# Mutating a nanobody against a bacterial antibiotic biosynthesis monooxygenase

The target is a bacterial antibiotic biosynthesis monooxygenase, or possibly one domain of it. The binding site spans helices, strands and loops, and mixes hydrophobic side chains with charged ones.

Target sequence: MGIARQYVLKAAPGRGDELATALRALADRVRAVPGCEGVEILGDLADEHRFVLLERWASMEAHKRSADLLPKDSFAEVMSILGAKPEAANLTPLHSS

The binder is a 117-residue nanobody that reaches the site with its three loops, CDR1, CDR2 and CDR3.

Starting nanobody: EVQLVESGGGLVQPGGSLRLSCVGSGRGFRYSAVGWYRQAPGQEPEFLARISSLLSTYYADSVKGRFTISRDLAKSTVYLQMDYLKPEDTAVYYCNAFFLYDDDDAWGQGTQVTVSS

Computed backbone of the complex, before any changes:
């Protein structure tokens, strides 16, 4: 059953544009992993430092395998720009149009 | 699993210095972002500083200029150098490690810092 992974990310002050760029690079790598069905990056209109990274996976197993398939340093740039610990959630899609 | 052990706390006079150590174990530690927090009795935990695997640093305004975070990747250790200590710095200091794809972060057990005459 398909799932979504949601991350709420906050850049350190003044580093919002850097985080957007690093997230695009991360998304390109994640999108290529077997079982990834899509990656979206959303910016918060009220807070230029706040972003949502939304990953779609064919299954929880596909997401778990992605941790082994992606080099661990693939996340290093994003993590270096953050001003706060990300909030993560596992979600089930209820409707898509 | 990442495990963390803090050390280096103690009793120090106002104006003094301490260096805290956070020794990490487990394969994920070298890729984690590592931070320091403190908690005084009856207070919410307060973020102090964070250092990434690329050695990028970020500091809370309350400690900027007095505290310095650093990392020795070869020794799997993160340090917090605390200078010009004040009585209000008295707290238990915790290190924390997280990685974006992990569900939970790791915490140490804490080390007590007491700043008093």

Residues are numbered sequentially along each chain, not by an antibody scheme, and every mutation is in the nanobody. All structures and effects on binding described here come from computation, not experiment. Each mutant is built on the best design so far and compared with it.

## Leu100→Ile and Tyr101→Arg

In CDR3, Leu100 rests against target Tyr7, Phe75 and Pro86. Tyr101 lies among target Tyr7, His63, Ala67, Leu70 and Phe75, and hydrogen-bonds to Glu55.

Predicted affinity increases, and both mutations are kept. Ile100 trades target Pro86 for Met79. Arg101 forms a salt bridge with target Glu55 and hydrogen-bonds to Tyr7 and His63 while still touching Phe75. A long, positive side chain plausibly suits this partly greasy pocket containing an acid, though either mutation could be responsible.

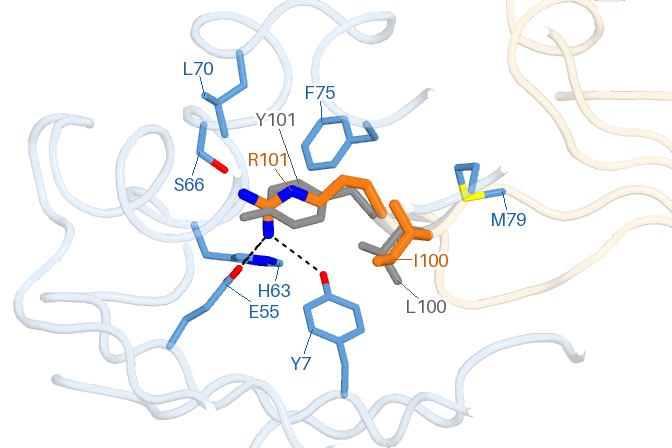
Tyr101→Arg and Leu100→Ile near target Tyr7, Glu55 and Phe75, with old side chains gray, new ones orange and target residues blue. Here and below, any dashes link polar atoms that lie close in one sampled model; the text goes by what most predictions agree on, which may be fewer bonds.

## Ser56→Lys, Ile100→Asn and Arg101→Leu

Ser56 in CDR2 hydrogen-bonds to target Arg15 and the Ser80 backbone, while Ile100 and Arg101 hold the contacts just described.

Predicted affinity falls sharply. The pose shifts, Leu101 cannot pair with target Glu55, and polar Asn100 retains only Phe75. Lys56 reaches target Glu18 but sits near the like-charged Arg15. Any of these could hurt.

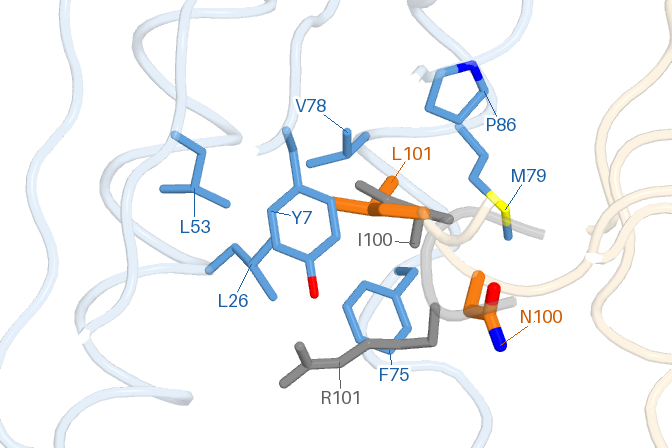
Arg101→Leu and Ile100→Asn with target Tyr7, Phe75, Met79 and Pro86.

## Tyr58→Ile, Phe99→Tyr, Arg101→Lys and Asp105→Glu

Tyr58 in CDR2 touches target Pro13 and Gly83. In CDR3, Phe99 meets target Lys72, Phe75 and Met79, Arg101 pairs with Glu55, and Asp105 lies against Lys85.

The set is predicted to diminish binding. Lys101 keeps the bridge to target Glu55 and Glu105 gains one to Lys85, but Ile58 loses Pro13 and Tyr99 exchanges its packing for a hydrogen bond to the Lys72 backbone. Lys101 also bonds to target Ser66 instead of Tyr7 and His63. Matching charges alone seems insufficient.

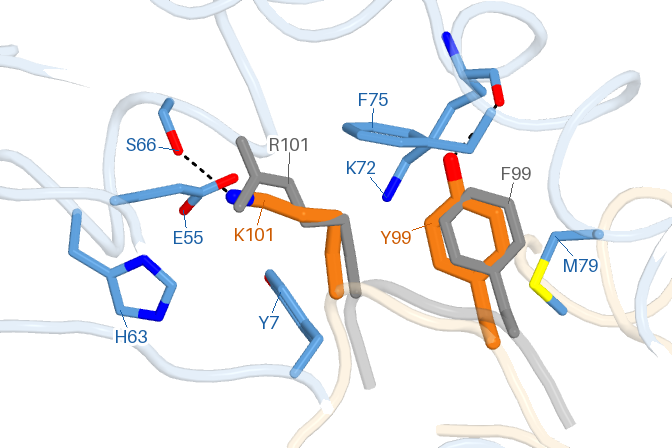
Arg101→Lys and Phe99→Tyr with target Tyr7, Glu55, Ser66 and Lys72.

## Ser56→Tyr and Phe98→Lys

Ser56 bonds to target Arg15 and Ser80, and Phe98 in CDR3 covers target Met79, Ala84, Lys85 and Pro86.

Predicted affinity is much lower, and the complex cannot be modelled reliably. Conceivably, lysine is unwelcome beside target Lys85, or tyrosine is too large for the serine's place.

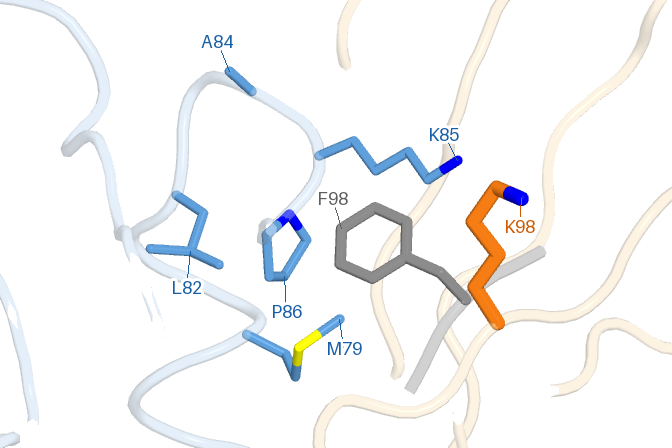
Phe98→Lys with target Met79, Lys85 and Pro86.

## Ala33→Ile, Phe98→Tyr, Arg101→Ile and Asp105→Trp

Ala33 in CDR1 grazes target Met79. Phe98 and Asp105 both lie against target Lys85, and Arg101 pairs with Glu55.

This combination is predicted to be strongly deleterious. No trustworthy binding geometry emerges, so the loss of two charges that complement the target is only a possible cause.

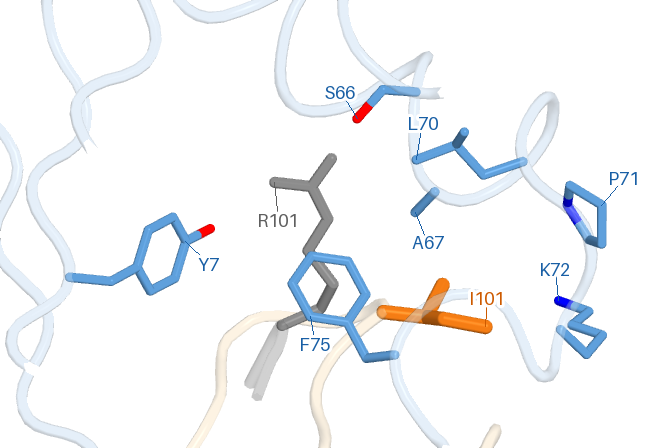
Arg101→Ile with target Tyr7, Leu70 and Phe75.

## Leu54→Phe and Ile100→Val

Leu54 in CDR2 touches target Ala76, and Ile100 sits against target Tyr7, Phe75 and Met79.

Although both changes look conservative, predicted affinity decreases greatly. The nanobody's placement is too uncertain to read contacts from, but hydrophobic size and shape may matter at one or both positions.

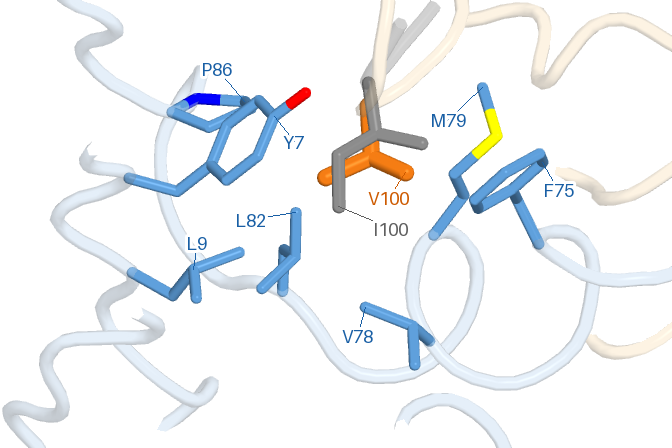
Ile100→Val with target Tyr7, Phe75 and Met79.

## Phe98→Leu and Asp105→His

Phe98 spreads from target Met79 to Pro86, with Asp105 nearby against target Lys85.

The pair is predicted to diminish binding substantially. Leu98 reaches only target Pro86, His105 hardly meets Lys85, and CDR2 loses hydrogen bonds to Gly83 and Arg15. A broad ring and an acid probably fit this lysine-bearing loop better.

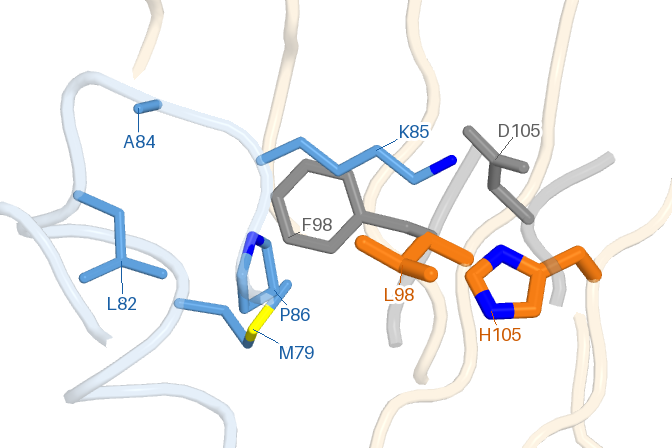
Phe98→Leu and Asp105→His with target Met79, Lys85 and Pro86.

## Gly28→Asn, Ala33→Thr, Tyr58→Asn and Asp102→Glu

In CDR1, Gly28 and Ala33 only brush target Lys72 and Met79, respectively. Tyr58 touches target Pro13 and Gly83, and Asp102 in CDR3 has no lasting partner.

Predicted affinity rises, and all four are carried forward. Thr33 settles against target Met79 and Asn58 keeps Gly83, while Asn28 and Glu102 make only glancing contact. Elsewhere, the Ile100 backbone bonds to target Arg5, but CDR2 loses two hydrogen bonds. The gain may reflect a small overall resettling.

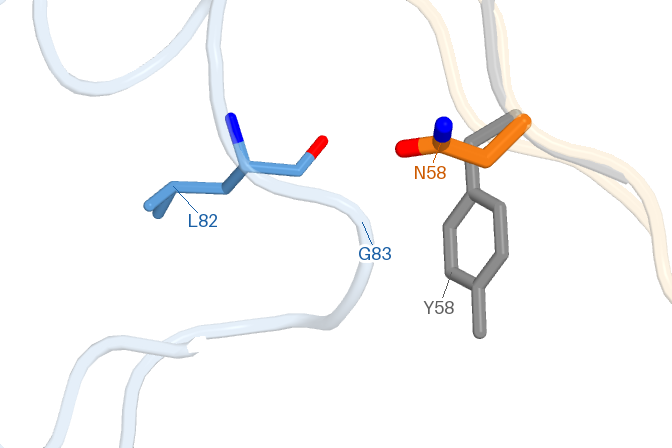
Tyr58→Asn near target Leu82 and Gly83, with the old binder laid onto the new pose.

## Arg50→Lys and Asp103→Arg

Arg50 in CDR2 leans on target Lys85. Asp103 in CDR3 forms a salt bridge with target Arg5 and a hydrogen bond with Asn90.

A large fall in predicted affinity follows. Lys50 bonds to the target Leu82 backbone, while Arg103 puts a positive charge beside Arg5. Turning attraction into repulsion is the likelier culprit.

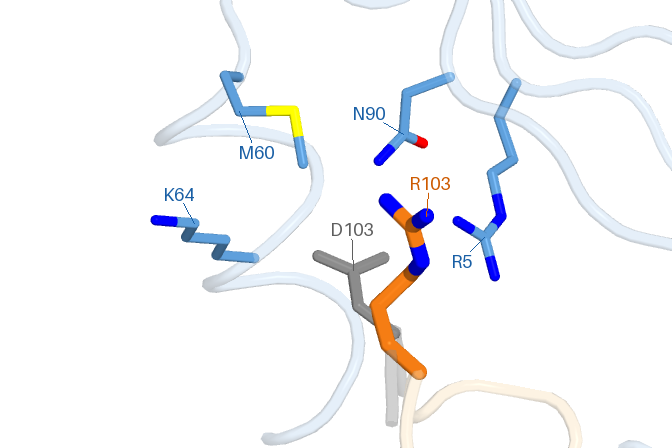
Asp103→Arg with target Arg5 and Asn90.

## Ser32→Phe, Thr57→Ala and Asp104→Ile

These residues sit in CDR1, CDR2 and CDR3, respectively, and none touches the target consistently.

The trio is predicted to boost binding and joins the best design so far. The new side chains make no lasting contact either, so the cause is unclear and may lie in loop shape. Nanobody Ser52 and Asn96 gain hydrogen bonds to target Ser80 and Lys85, while some packing against Met79 and Gly83 disappears.

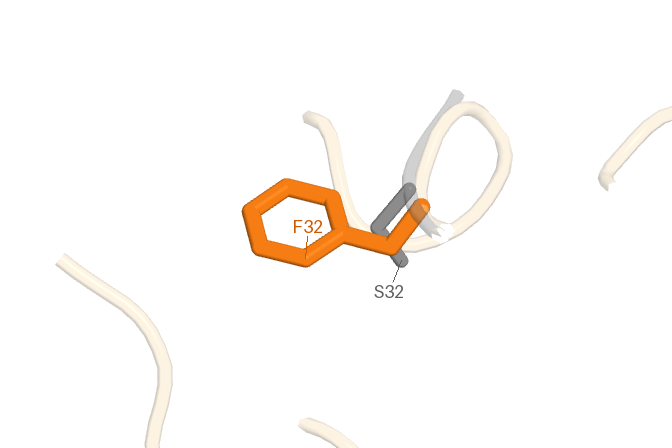
Ser32→Phe, with no target residue close enough to draw.

## Leu54→Tyr and Arg101→Phe

Leu54 rests on target Ala76 and Ser80. Arg101 now bonds to target Tyr7 and Ser66 as well as pairing with Glu55.

Predicted affinity is far lower. Tyr54 adds contact with target Glu77, and Phe101 nestles against Ala67, Leu70 and Phe75. That packing apparently cannot replace arginine's polar bonds, although Tyr54 may share the blame.

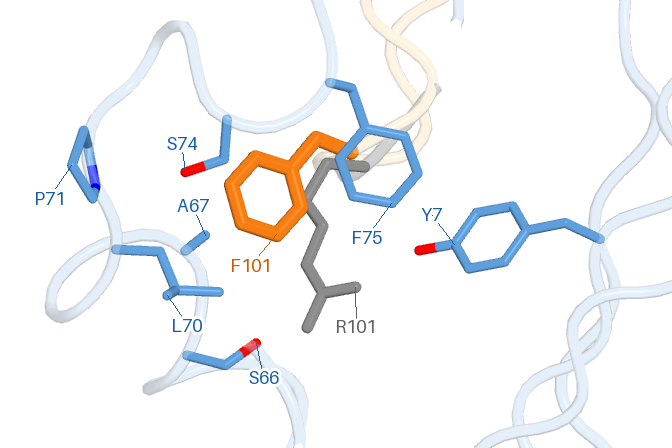
Arg101→Phe with target Tyr7, Ala67, Leu70 and Phe75.

## Thr33→Pro, Phe99→Asn and Ile104→Glu

Thr33 now just skims target Met79, Phe99 lies against target Lys72, and Ile104 has no regular partner.

The changes are predicted to be highly deleterious. Pro33 meets target Met79, but Asn99 and Glu104 hold no contact, and nanobody Glu102 loses a salt bridge it had been making with target Lys72. The ring at 99 may help organize that corner.

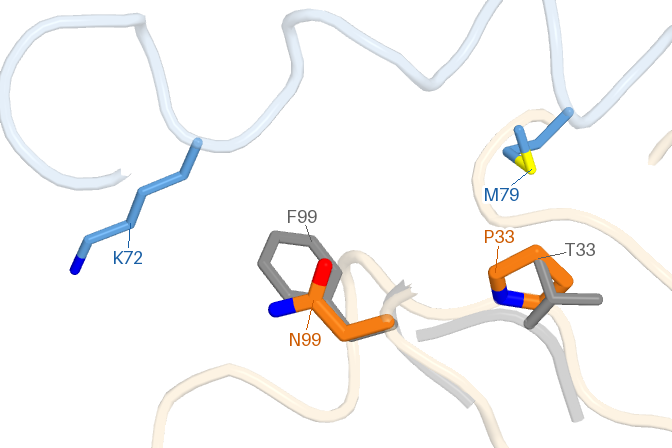
Thr33→Pro and Phe99→Asn with target Lys72 and Met79.

## Arg50→Glu and Phe98→Ile

Both original residues touch target Lys85, and Phe98 also covers Pro86.

Predicted affinity decreases. Despite its complementary charge, Glu50 makes no bridge to target Lys85, and Ile98 loses Pro86. Nanobody Ile100 and Arg101 also lose packing, suggesting that CDR3 sits less snugly.

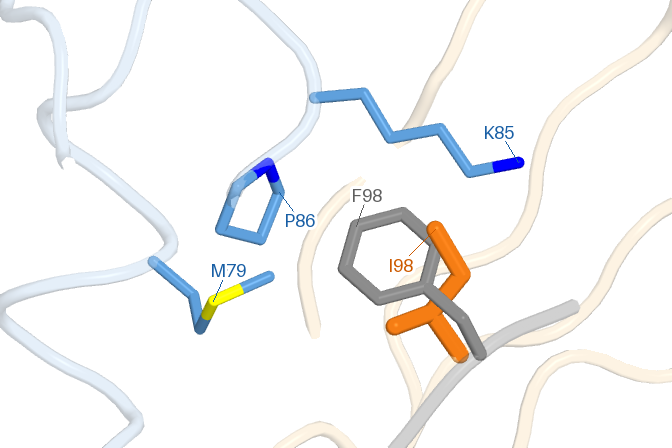
Phe98→Ile with target Met79, Lys85 and Pro86.

## Thr33→Ile, Phe98→Tyr and Asp105→Pro

Thr33 is at the edge of target Met79, Phe98 covers Lys85 and Pro86, and Asp105 now forms a salt bridge with Lys85.

Predicted affinity falls steeply. Ile33 and Tyr98 both gain target Met79, but Pro105 gives up the salt bridge, and nanobody Arg50 and Asn96 also let go of target Lys85. Losing the hold on this lysine may outweigh the extra packing.

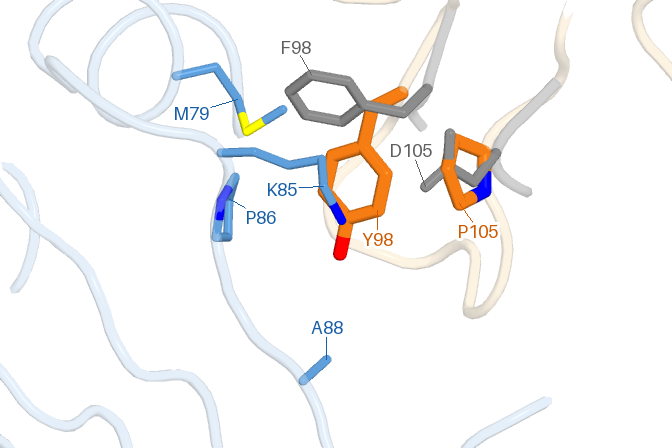
Phe98→Tyr and Asp105→Pro with target Met79, Lys85 and Pro86.

## Asn28→Leu, Tyr31→Val, Ser56→Gly and Asn58→Gln

In CDR1, Asn28 touches target Lys72, and Tyr31 touches Lys72 and Asp73. Ser56 bonds to the target Ser80 backbone, while Asn58 is peripheral.

The result is much lower predicted affinity. Leu28 and Gly56 lose their contacts, Val31 keeps only target Lys72, and Gln58 merely brushes Ser80. Nanobody Ser52 also releases target Ser80, so both loops probably grip less well.

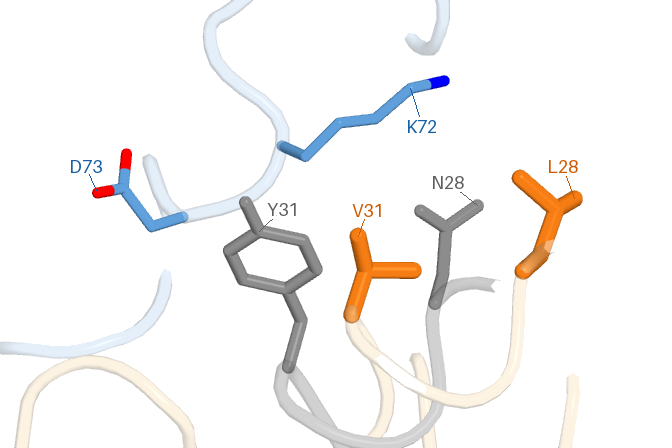
Tyr31→Val and Asn28→Leu with target Lys72 and Asp73.

## Tyr31→Gln, Arg50→Glu, Ser52→Val and Ile100→Tyr

Tyr31 meets target Lys72 and Asp73, Arg50 meets Lys85, and Ser52 hydrogen-bonds to Ser80. Ile100 is surrounded by target Tyr7, Phe75, Met79, Pro86 and Ala88.

Together these are predicted to diminish binding greatly. Gln31 bonds to the target Lys72 backbone, but Glu50 finds no partner, Val52 lacks a hydroxyl for Ser80, and Tyr100 loses Phe75 and Ala88. Nanobody Leu54 and Ser56 lose contacts too, perhaps because the new shapes displace CDR2.

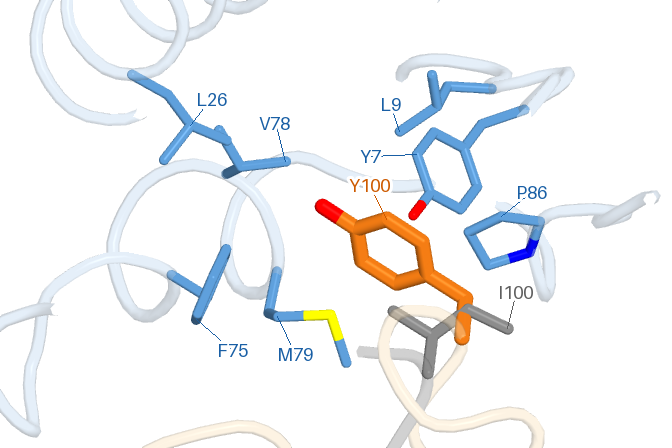
Ile100→Tyr with target Tyr7, Phe75, Met79 and Pro86.

## Phe98→Ile and Phe99→Gly

Phe98 lies over target Lys85 and Pro86, and Phe99 against target Lys72.

Predicted affinity is lower. Ile98 keeps both partners, but Gly99 has none, and the bridge from nanobody Glu102 to target Lys72 breaks, as it does with Asn99. This again hints at a supporting role for the ring.

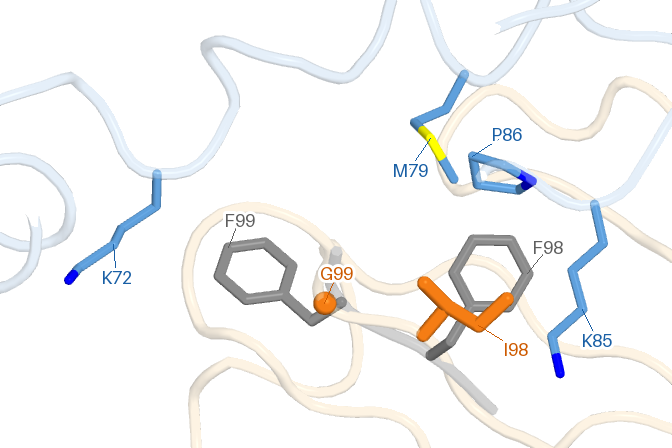
Phe98→Ile and Phe99→Gly with target Lys72, Lys85 and Pro86.

## What this target wants from a binder

The best design overall carries Gly28→Asn, Ser32→Phe, Ala33→Thr, Thr57→Ala, Tyr58→Asn, Leu100→Ile, Tyr101→Arg, Asp102→Glu and Asp104→Ile. Its predicted affinity is far higher than the starting nanobody's, and its interface is modelled with confidence.

Final nanobody: EVQLVESGGGLVQPGGSLRLSCVGSGRNFRYFTVGWYRQAPGQEPEFLARISSLLSANYADSVKGRFTISRDLAKSTVYLQMDYLKPEDTAVYYCNAFFIREDIDAWGQGTQVTVSS

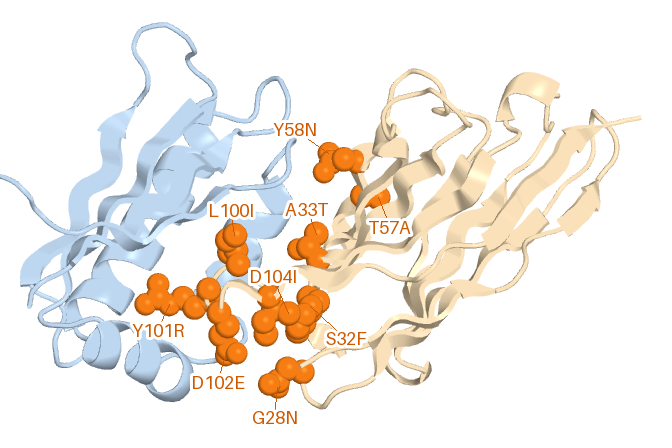
The whole final complex, with the target pale blue, the binder pale orange and side chains that differ from the start as orange spheres.

Every mutant combines several changes, so the preferences at individual positions are inferences. The predictions favor an interface carried by CDR3. Isoleucine at 100 fills the hydrophobic patch around target Tyr7, Phe75 and Met79, and arginine at 101 reaches Glu55. Phenylalanines at 98 and 99 cover target Lys85, Pro86 and Lys72. Acids at 102, 103 and 105 pair with target Lys72, Arg5 and Lys85, respectively.

Around that core, the predictions favor serines at 52 and 56 to bond with target Ser80, leucine at 54 against Ala76, arginine at 50 against Lys85, and tyrosine at 31 beside Lys72 and Asp73. They argue against a hydrophobic residue at 101, a positive charge facing target Arg5, losing the acid at 105, aromatics at 54, and shrinking either CDR3 phenylalanine.